# An antibody Fv against the SET domain of EHMT1

## The starting interface

The starting design was an antibody Fv of 239 residues, lying across several strands and a neighbouring helix of the SET domain of mouse histone-lysine N-methyltransferase EHMT1. Every structure and binding effect described here was computed rather than measured.

Target sequence: ARLQLYRTQDMGWGVRSLQDIPLGTFVCEYVGELISDSEADVREEDSYLFDLDNKDGEVYCIDARFYGNVSRFINHHCEPNLVPVRVFMSHQDLRFPRIAFFSTRLIQAGEQLGFDYG

Starting design: VH: EVQLVESGGGLVQPGGSLRLSCAASGFTFSGYDMNWVRQAPGKGLEWVGEINIADPTGTTHYAESVKGRFTISRDDSKNSLYLQMNSLKTEDTAVYYCARTAVDDSDEITIYTGIDPWGQGTTVTVSS VL: DIVMTQTPLSLSVTPGQPASISCKSSQSLVYFGLIGPLNWVLQKPGQSPQRLIYEASKRDSGVPDRFSGSGSGTDFTLKISRVEAEDVGVYYCMQILSSITFGQGTKLEIK

This is the structural model for those sequences.
Amino acid sequence: ARLQLYRTQDMGWGVRSLQDIPLGTFVCEYVGELISDSEADVREEDSYLFDLDNKDGEVYCIDARFYGNVSRFINHHCEPNLVPVRVFMSHQDLRFPRIAFFSTRLIQAGEQLGFDYG
Amino acid sequence: EVQLVESGGGLVQPGGSLRLSCAASGFTFSGYDMNWVRQAPGKGLEWVGEINIADPTGTTHYAESVKGRFTISRDDSKNSLYLQMNSLKTEDTAVYYCARTAVDDSDEITIYTGIDPWGQGTTVTVSS
Amino acid sequence: DIVMTQTPLSLSVTPGQPASISCKSSQSLVYFGLIGPLNWVLQKPGQSPQRLIYEASKRDSGVPDRFSGSGSGTDFTLKISRVEAEDVGVYYCMQILSSITFGQGTKLEIK
Repeated sequence: ARLQLYRTQDMGWGVRSLQDIPLGTFVCEYVGELISDSEADVREEDSYLFDLDNKDGEVYCIDARFYGNVSRFINHHCEPNLVPVRVFMSHQDLRFPRIAFFSTRLIQAGEQLGFDYG
Repeated sequence: EVQLVESGGGLVQPGGSLRLSCAASGFTFSGYDMNWVRQAPGKGLEWVGEINIADPTGTTHYAESVKGRFTISRDDSKNSLYLQMNSLKTEDTAVYYCARTAVDDSDEITIYTGIDPWGQGTTVTVSS
Repeated sequence: DIVMTQTPLSLSVTPGQPASISCKSSQSLVYFGLIGPLNWVLQKPGQSPQRLIYEASKRDSGVPDRFSGSGSGTDFTLKISRVEAEDVGVYYCMQILSSITFGQGTKLEIK
């Protein structure tokens, strides 16, 4: 119970920390449905898409619209306290990294989590 | 034992102001969002507003009927919730309840589950 | 705002008989299971409100098992399998998905 989904004034729903989180700490994974870039382009709602971005050829996305976790509610911040990191598991296809959020500084209890959507 | 005790109600003329207080005990007040809910005589329940836990100051949200006239604040060092009511109207006459936002923290992610518990209420009468 | 509409607004029940209260929301309250948006609250005569049901179907501690909640989306129901004298009061549904709003209340009386 380290994180909480809560109502923010400006953005509807957000995620806040309930405890202090030290710099460089794993916070959560961005979980969702793995889809191709061409499928992502035709979907009506793109608010929950996370690009896995390869510069060479086929690009994949994680779409958290229908399948996901609390990370889909993490809002954009220009001065973020989270950074997404690509994580490759043993024997994993290199096109399909998992996305882990790590803290970029001390995050105080009560503080809203955010990352730069780009 | 979790307790919420409202105070500060009374009789006030239209256009006047009144400040309500809610004293909390039996739980870590600074870790919970808090609410005001009111009930006009013989009527149903109406949410007034909420205040979130601090970061570094709590975000507030208000029902449209009170926005701009009412201000919710909290003092975590005194385990107290406040409602400042300005520009009062006769339709603001009600019993005002302090209530805690309830959570389910049994899983990795804490979610809101509702409002529980409620205080005993304090009566505000706005009348000429 | 999400409007919550209860039916009936008044209900008179013989002791030992079942009661059923409907609550309909103006928007779907389904939200990935991460938000428990629907509560049922009872206000007994002369008392403060008290929560009975959260997350549409989960009974609060100390609430008798004759109370059950069900439903999802826009349609929710509170059932009392056998009404007892202490069940008298006004029942409200409420949502916490978008702000907080209550139904109009259903007054339960013993006839």

The prefixes H: and L: mark the binder's heavy and light chains, and residues without a prefix belong to the target. Numbering is sequential along each chain and follows no antibody scheme.

The heavy-chain loop CDR-H3 ran beside the target's first strand, pairing backbones with Arg2, Leu3 and Leu5. In CDR-H1, H:Asp33 formed a salt bridge with Arg16, while CDR-H2 reached Arg7, Gln9, Arg16 and Gly110. On the light-chain side, CDR-L1 covered Trp13 and the helical residues Val70, Arg72 and Phe73, and the CDR-L3 backbone hydrogen-bonded to Arg7 and Trp13. Each mutant was compared with its parent, the best design at that point.

## Around Arg7, Trp13 and Arg16

The L:S98T mutant was predicted to associate with the target about as readily as the parent. L:Ser98, in CDR-L3, had no persistent target contact, whereas the threonine hydrogen-bonded to Arg7 through its backbone. An extra bond in a model need not bring a net benefit, and serine stayed.

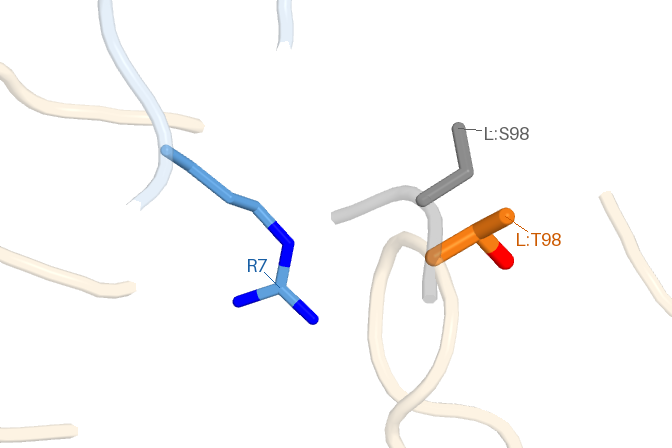
The L:S98T site near Arg7, with the old side chain in gray, the new one in orange and the target in blue. Only one of the repeated predictions is pictured each time, with dashes for its possible hydrogen bonds; the description keeps to bonds found in a majority of the models.

H:Y112R appeared to leave the predicted affinity lower. The tyrosine, in CDR-H3, had rested against Tyr6 and Trp13, but the arginine mutant could not be placed reliably. Its contacts were therefore unknown, although a flexible, charged side chain was plausibly a poor substitute for a ring on this aromatic patch. Tyrosine was retained.

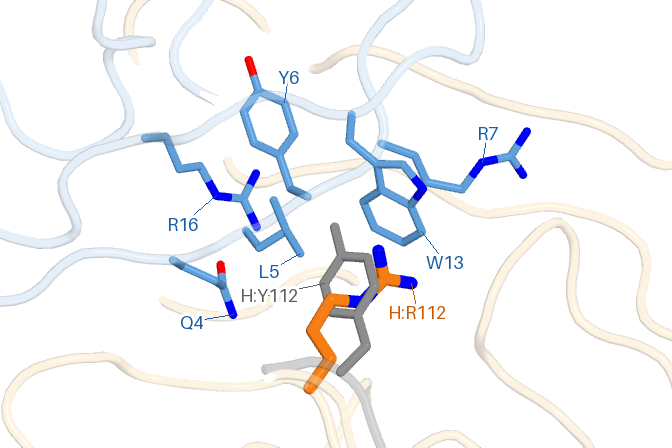
H:Y112R beside the target's Gln4 to Arg7 stretch, Trp13 and Arg16.

When the binder was modified by H:D33E, its computed affinity fell. The parent's aspartate paired with Arg16, and no dependable pose emerged for the glutamate mutant. Glutamate keeps the charge but adds a methylene group, so the result suggested that the reach of the acid mattered. The mutation was dropped.

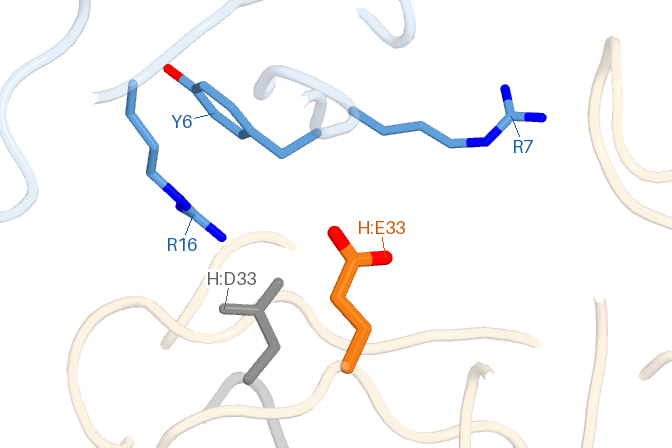
H:D33E with target residues Tyr6, Arg7 and Arg16.

The modelled interaction of the L:Y31F mutant kept roughly the strength of the parent's. In CDR-L1, phenylalanine lay against Trp13 and Phe73 as tyrosine had, and also reached Leu5. Elsewhere, Trp13 lost its packing with H:Tyr112 and its hydrogen bond to the L:Leu97 backbone. On balance the hydroxyl seemed dispensable, but the parent went unchanged.

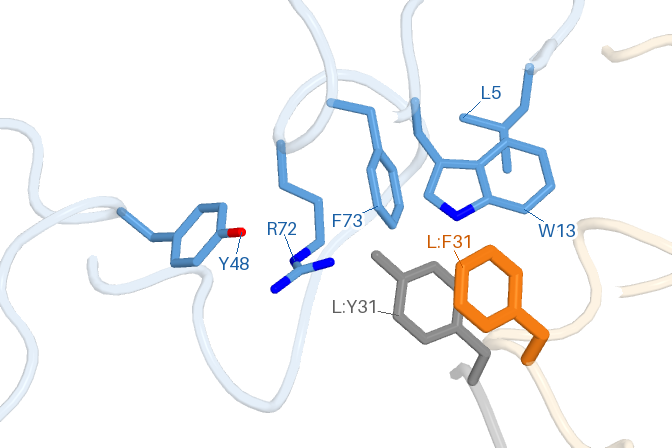
L:Y31F among target residues Leu5, Trp13, Tyr48, Arg72 and Phe73.

With H:N52Q, the binder was expected to hold the target much as before. Both amides, at this CDR-H2 position, hydrogen-bonded to the backbone of Arg7. The longer glutamine added a bond to Arg16, while L:Ile35 lost contact with Trp13. These changes may have offset each other, and asparagine remained.

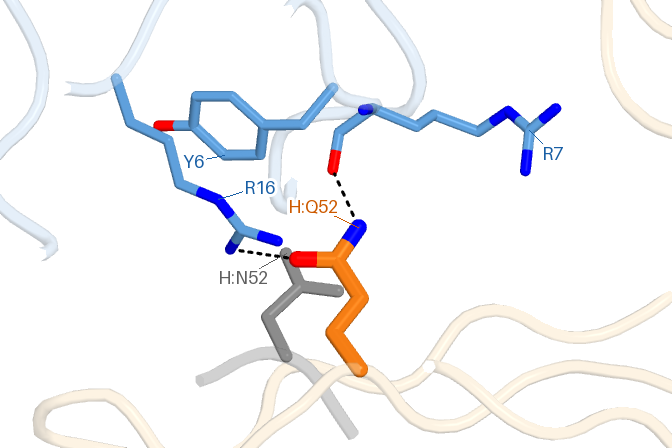
H:N52Q near target residues Tyr6, Arg7 and Arg16.

For L:Y31V, the computed verdict was an impaired binder. The ring that had covered Trp13 and Phe73 was gone, and the mutant's placement was too uncertain to interpret. Since phenylalanine had been tolerated, the likely requirement was a broad aromatic surface, which a short, branched valine could not supply. Tyrosine stayed.

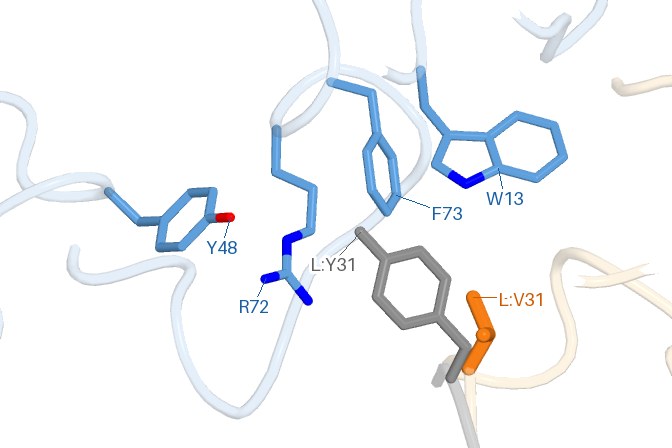
L:Y31V with target residues Trp13, Tyr48, Arg72 and Phe73.

## The helix from Val70 to Phe73

The L:F32K mutant was predicted to associate far more readily than the parent. Phenylalanine at this CDR-L1 position had leaned on Arg65, Phe66 and Arg72. Lysine instead lay against Tyr48 and Phe73, and its backbone hydrogen-bonded to Tyr48 and Arg72. A lysine offers aromatic rings both a hydrocarbon stem and a positive charge, which may explain why it suited this site.

The rearrangement extended into the heavy chain. H:Ile111 gained packing with Leu5, and H:Tyr112 paired backbones with Leu5 and settled against Arg7. Meanwhile, H:Asn52 lost its bond to the Arg7 backbone, and H:His61 lost both its packing with Arg7 and its bond to the Thr8 backbone. Some of the benefit may thus have come from a reseating of the Fv. This mutant became the parent.

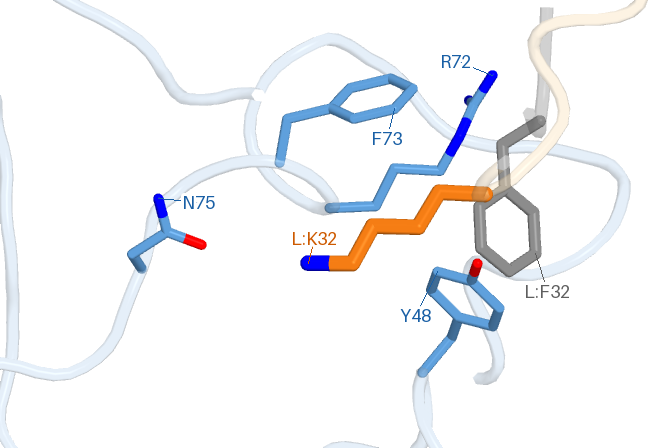
L:F32K near Tyr48, Arg72, Phe73 and Asn75, with the old binder superimposed on the new pose.

H:I109V seemed to leave the modelled affinity where it was. Although one carbon smaller, valine preserved this CDR-H3 residue's contacts with Leu3 and Val70 and also met Gln4. The L:Ser99 backbone gained a bond to Arg7, while L:Leu34 came away from Trp13. Either branched hydrophobic residue appeared adequate, and isoleucine was kept.

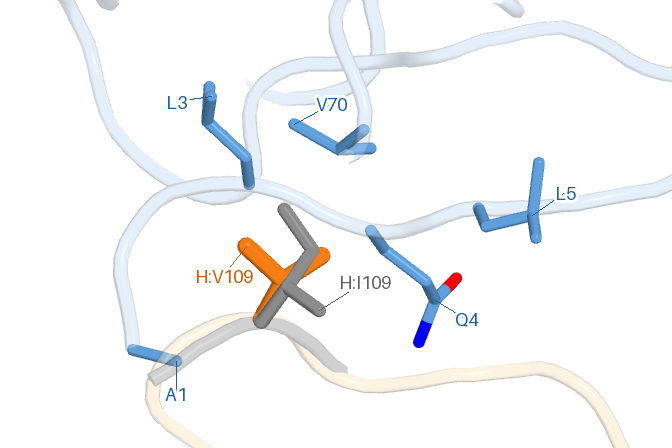
H:I109V with target residues Ala1, Leu3, Gln4, Leu5 and Val70.

## The CDR3 loops along the first strand

With the change L:I96Y, predicted affinity fell. The CDR-L3 isoleucine had touched Trp13 while its backbone hydrogen-bonded to Arg7. Tyrosine kept the Trp13 contact but lost the bond, perhaps because accommodating the ring displaced the main chain. A side chain can influence a bond in which it takes no direct part. The mutation was not carried forward.

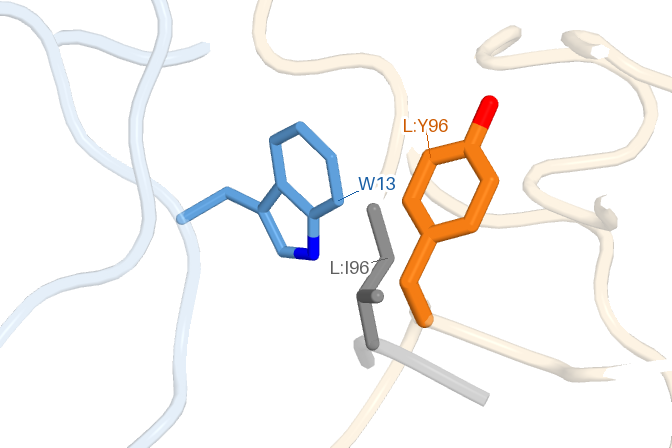
L:I96Y beside the target's Trp13.

The computed interaction of the H:T110S mutant gained strength over the parent's. Threonine, in CDR-H3, had paired backbones with Leu3 and Leu5 and rested against Gln4. Serine preserved all of this and added a hydrogen bond to Gln4. Removing the methyl group may have freed the hydroxyl to turn toward the glutamine. The new parent carried L:F32K/H:T110S.

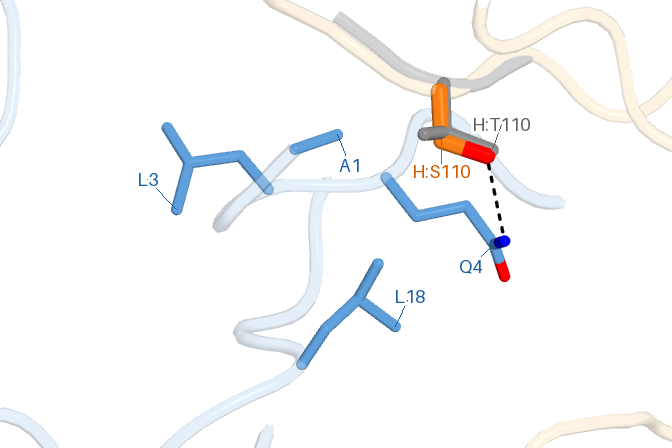
H:T110S with target residues Ala1, Leu3, Gln4 and Leu18.

With H:I109V, now tested next to H:Ser110, the binder was again expected to bind about as before. This time valine kept the contact with Val70 but not that with Leu3. Similar outcomes in both backgrounds suggested some tolerance in the packing here, and isoleucine again remained.

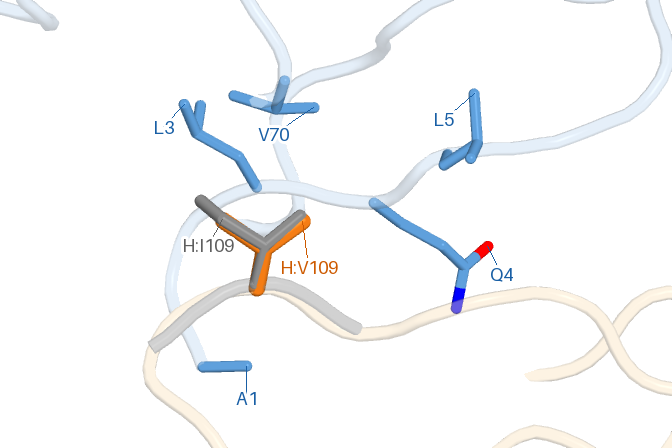
H:I109V in the H:Ser110 background, near Ala1, Leu3, Gln4, Leu5 and Val70.

## Charged positions in the binder

The predicted verdict on H:D33W was a severely impaired binder. Tryptophan lay against Tyr6 and Arg7, and the L:Ser98 backbone gained a bond to Arg7, but the salt bridge to Arg16 disappeared. The added packing apparently could not compensate. Taken with the glutamate mutant, this pointed to a need for both a negative charge and a short side chain, and aspartate was retained.

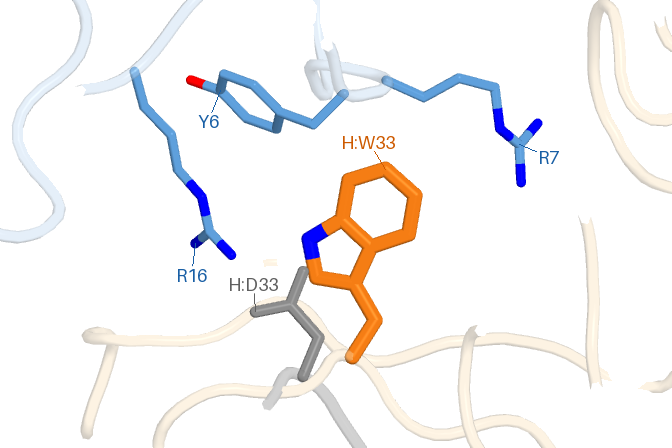
H:D33W near target residues Tyr6, Arg7 and Arg16.

The H:E50Y mutant was modelled as associating about as readily as the parent. The CDR-H2 glutamate had formed a salt bridge with Arg7. Tyrosine replaced this with packing against Arg7 and Met11 and a hydrogen bond to the Thr8 backbone. H:Trp47 also met Met11, and H:Asn52 bonded to the Arg7 backbone, although L:Leu97 lost its packing with Trp13. Here the new contacts seemed to make up for a lost ion pair, without surpassing it. Glutamate stayed.

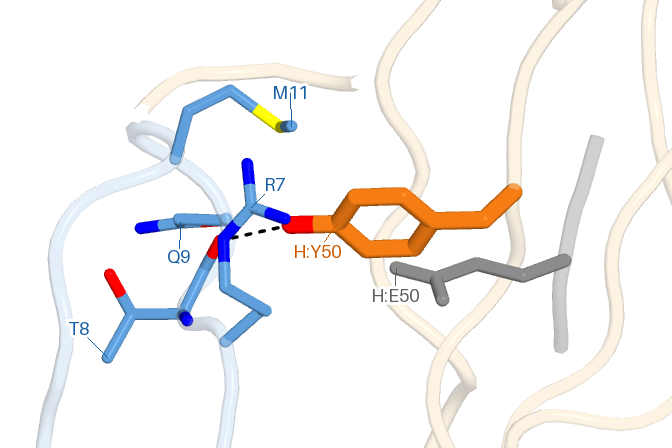
H:E50Y with target residues Arg7, Thr8, Gln9 and Met11.

L:K32E appeared to leave the computed affinity far lower. Lysine's packing with Tyr48 and Phe73 and its backbone bond to Arg72 gave way to a glancing contact with Phe66, and L:Leu97 no longer lay against Trp13. Glutamate is shorter than lysine, and its negative charge is poorly matched to the electron-rich faces of aromatic rings. With phenylalanine also inferior, the site seemed to favor a long, positive side chain. Lysine was kept.

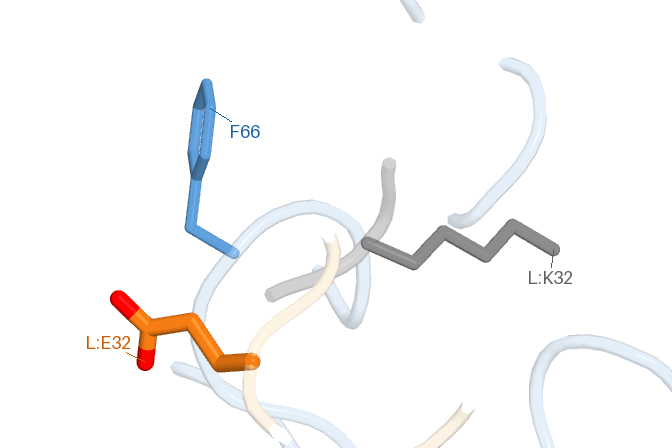
L:K32E near Phe66, with the old binder superimposed on the new pose.

## The surface around Gln4 and Arg16

When H:V103Y was introduced, the predicted affinity rose. Valine, in CDR-H3, had only grazed Gln4. Tyrosine packed against that residue and hydrogen-bonded to Arg16, although the packing of L:Leu97 with Trp13 was lost. The ring probably filled space that valine could not, while bringing a polar tip within reach of the arginine. This mutation joined L:F32K/H:T110S in the parent.

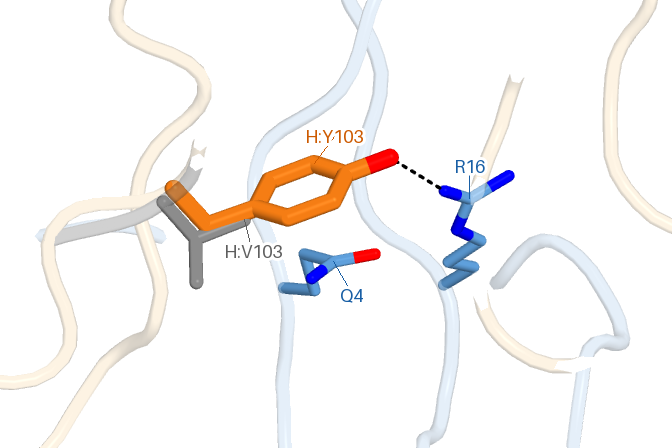
H:V103Y with target residues Gln4 and Arg16.

The modelled interaction of the H:Y103L mutant lost strength against this new parent. Leucine maintained the packing with Gln4 but had no side-chain group to bond with Arg16. Both aliphatic residues had now fallen short of tyrosine, which supported a role for the hydrogen bond, although the ring and hydroxyl were never tested separately. Tyrosine remained.

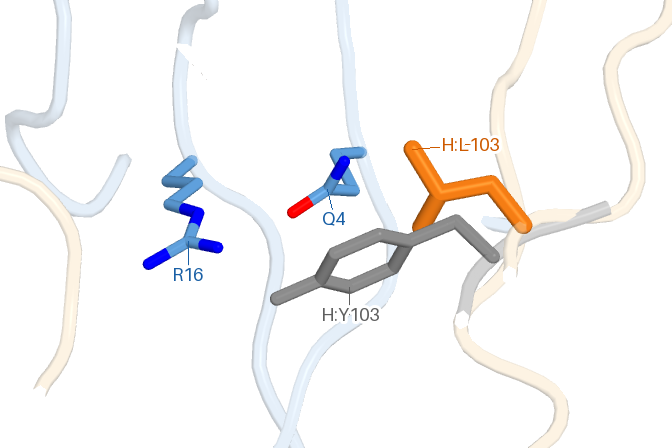
H:Y103L with target residues Gln4 and Arg16.

With H:I53E, the binder was expected to bind about as tightly as before. The CDR-H2 isoleucine had rested on Arg16 and Gly110. Glutamate formed a salt bridge with Arg16, and H:Thr59 gained a hydrogen bond to Gln9. However, the bridges from H:Asp33 to Arg16 and from H:Glu50 to Arg7 were lost, along with the contact between H:Asp55 and Gly110. The new acid may have competed with H:Asp33 for the same partner, and the mutation was not adopted.

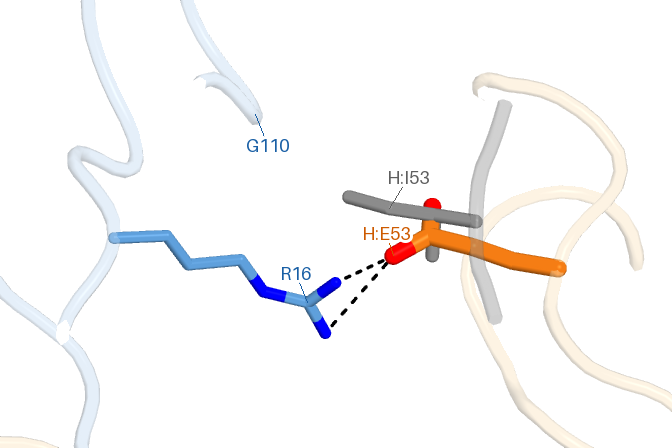
H:I53E near target residues Arg16 and Gly110.

## The whole interface

The best design overall carried L:F32K/H:T110S/H:V103Y. It was predicted to bind far better than the starting design, and its interface was modelled with moderate confidence.

Final design: VH: EVQLVESGGGLVQPGGSLRLSCAASGFTFSGYDMNWVRQAPGKGLEWVGEINIADPTGTTHYAESVKGRFTISRDDSKNSLYLQMNSLKTEDTAVYYCARTAYDDSDEISIYTGIDPWGQGTTVTVSS VL: DIVMTQTPLSLSVTPGQPASISCKSSQSLVYKGLIGPLNWVLQKPGQSPQRLIYEASKRDSGVPDRFSGSGSGTDFTLKISRVEAEDVGVYYCMQILSSITFGQGTKLEIK

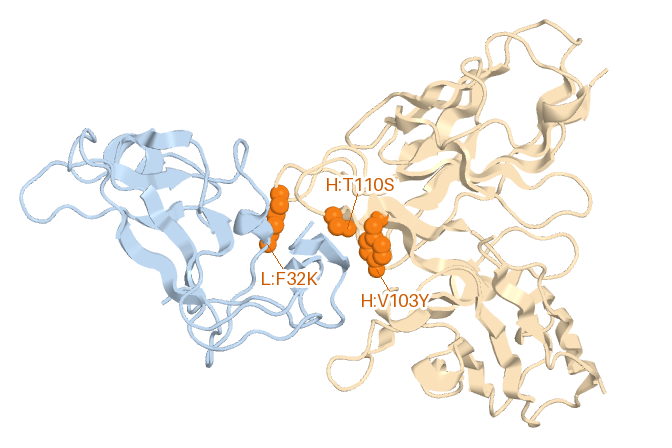
The final complex, with the target in pale blue, the binder in pale orange and the side chains that differ from the start as orange spheres.

The predictions favored a binder whose CDR-H3 paired backbones with the target's Leu3 and Leu5 and engaged the surrounding side chains. That meant a small hydroxyl residue, H:Ser110, beside Gln4, a long aromatic with a polar tip, H:Tyr103, spanning Gln4 and Arg16, and a ring, H:Tyr112, against Trp13. Arg16 was best served by the short acid H:Asp33. In the light chain, the preferences were for an aromatic such as L:Tyr31 over Trp13 and Phe73, the long, positive L:Lys32 against Tyr48 and Phe73, and the aliphatic L:Ile96, whose backbone bonded to Arg7.

The models allowed some latitude at H:Glu50, H:Asn52, H:Ile53, H:Ile109 and L:Ser98, where the substitutions tried changed contacts without a clear predicted gain. They argued against lengthening H:Asp33 or replacing it with a bulky ring, removing the rings of L:Tyr31, H:Tyr103 or H:Tyr112, enlarging L:Ile96 to tyrosine, and putting an acid in place of L:Lys32.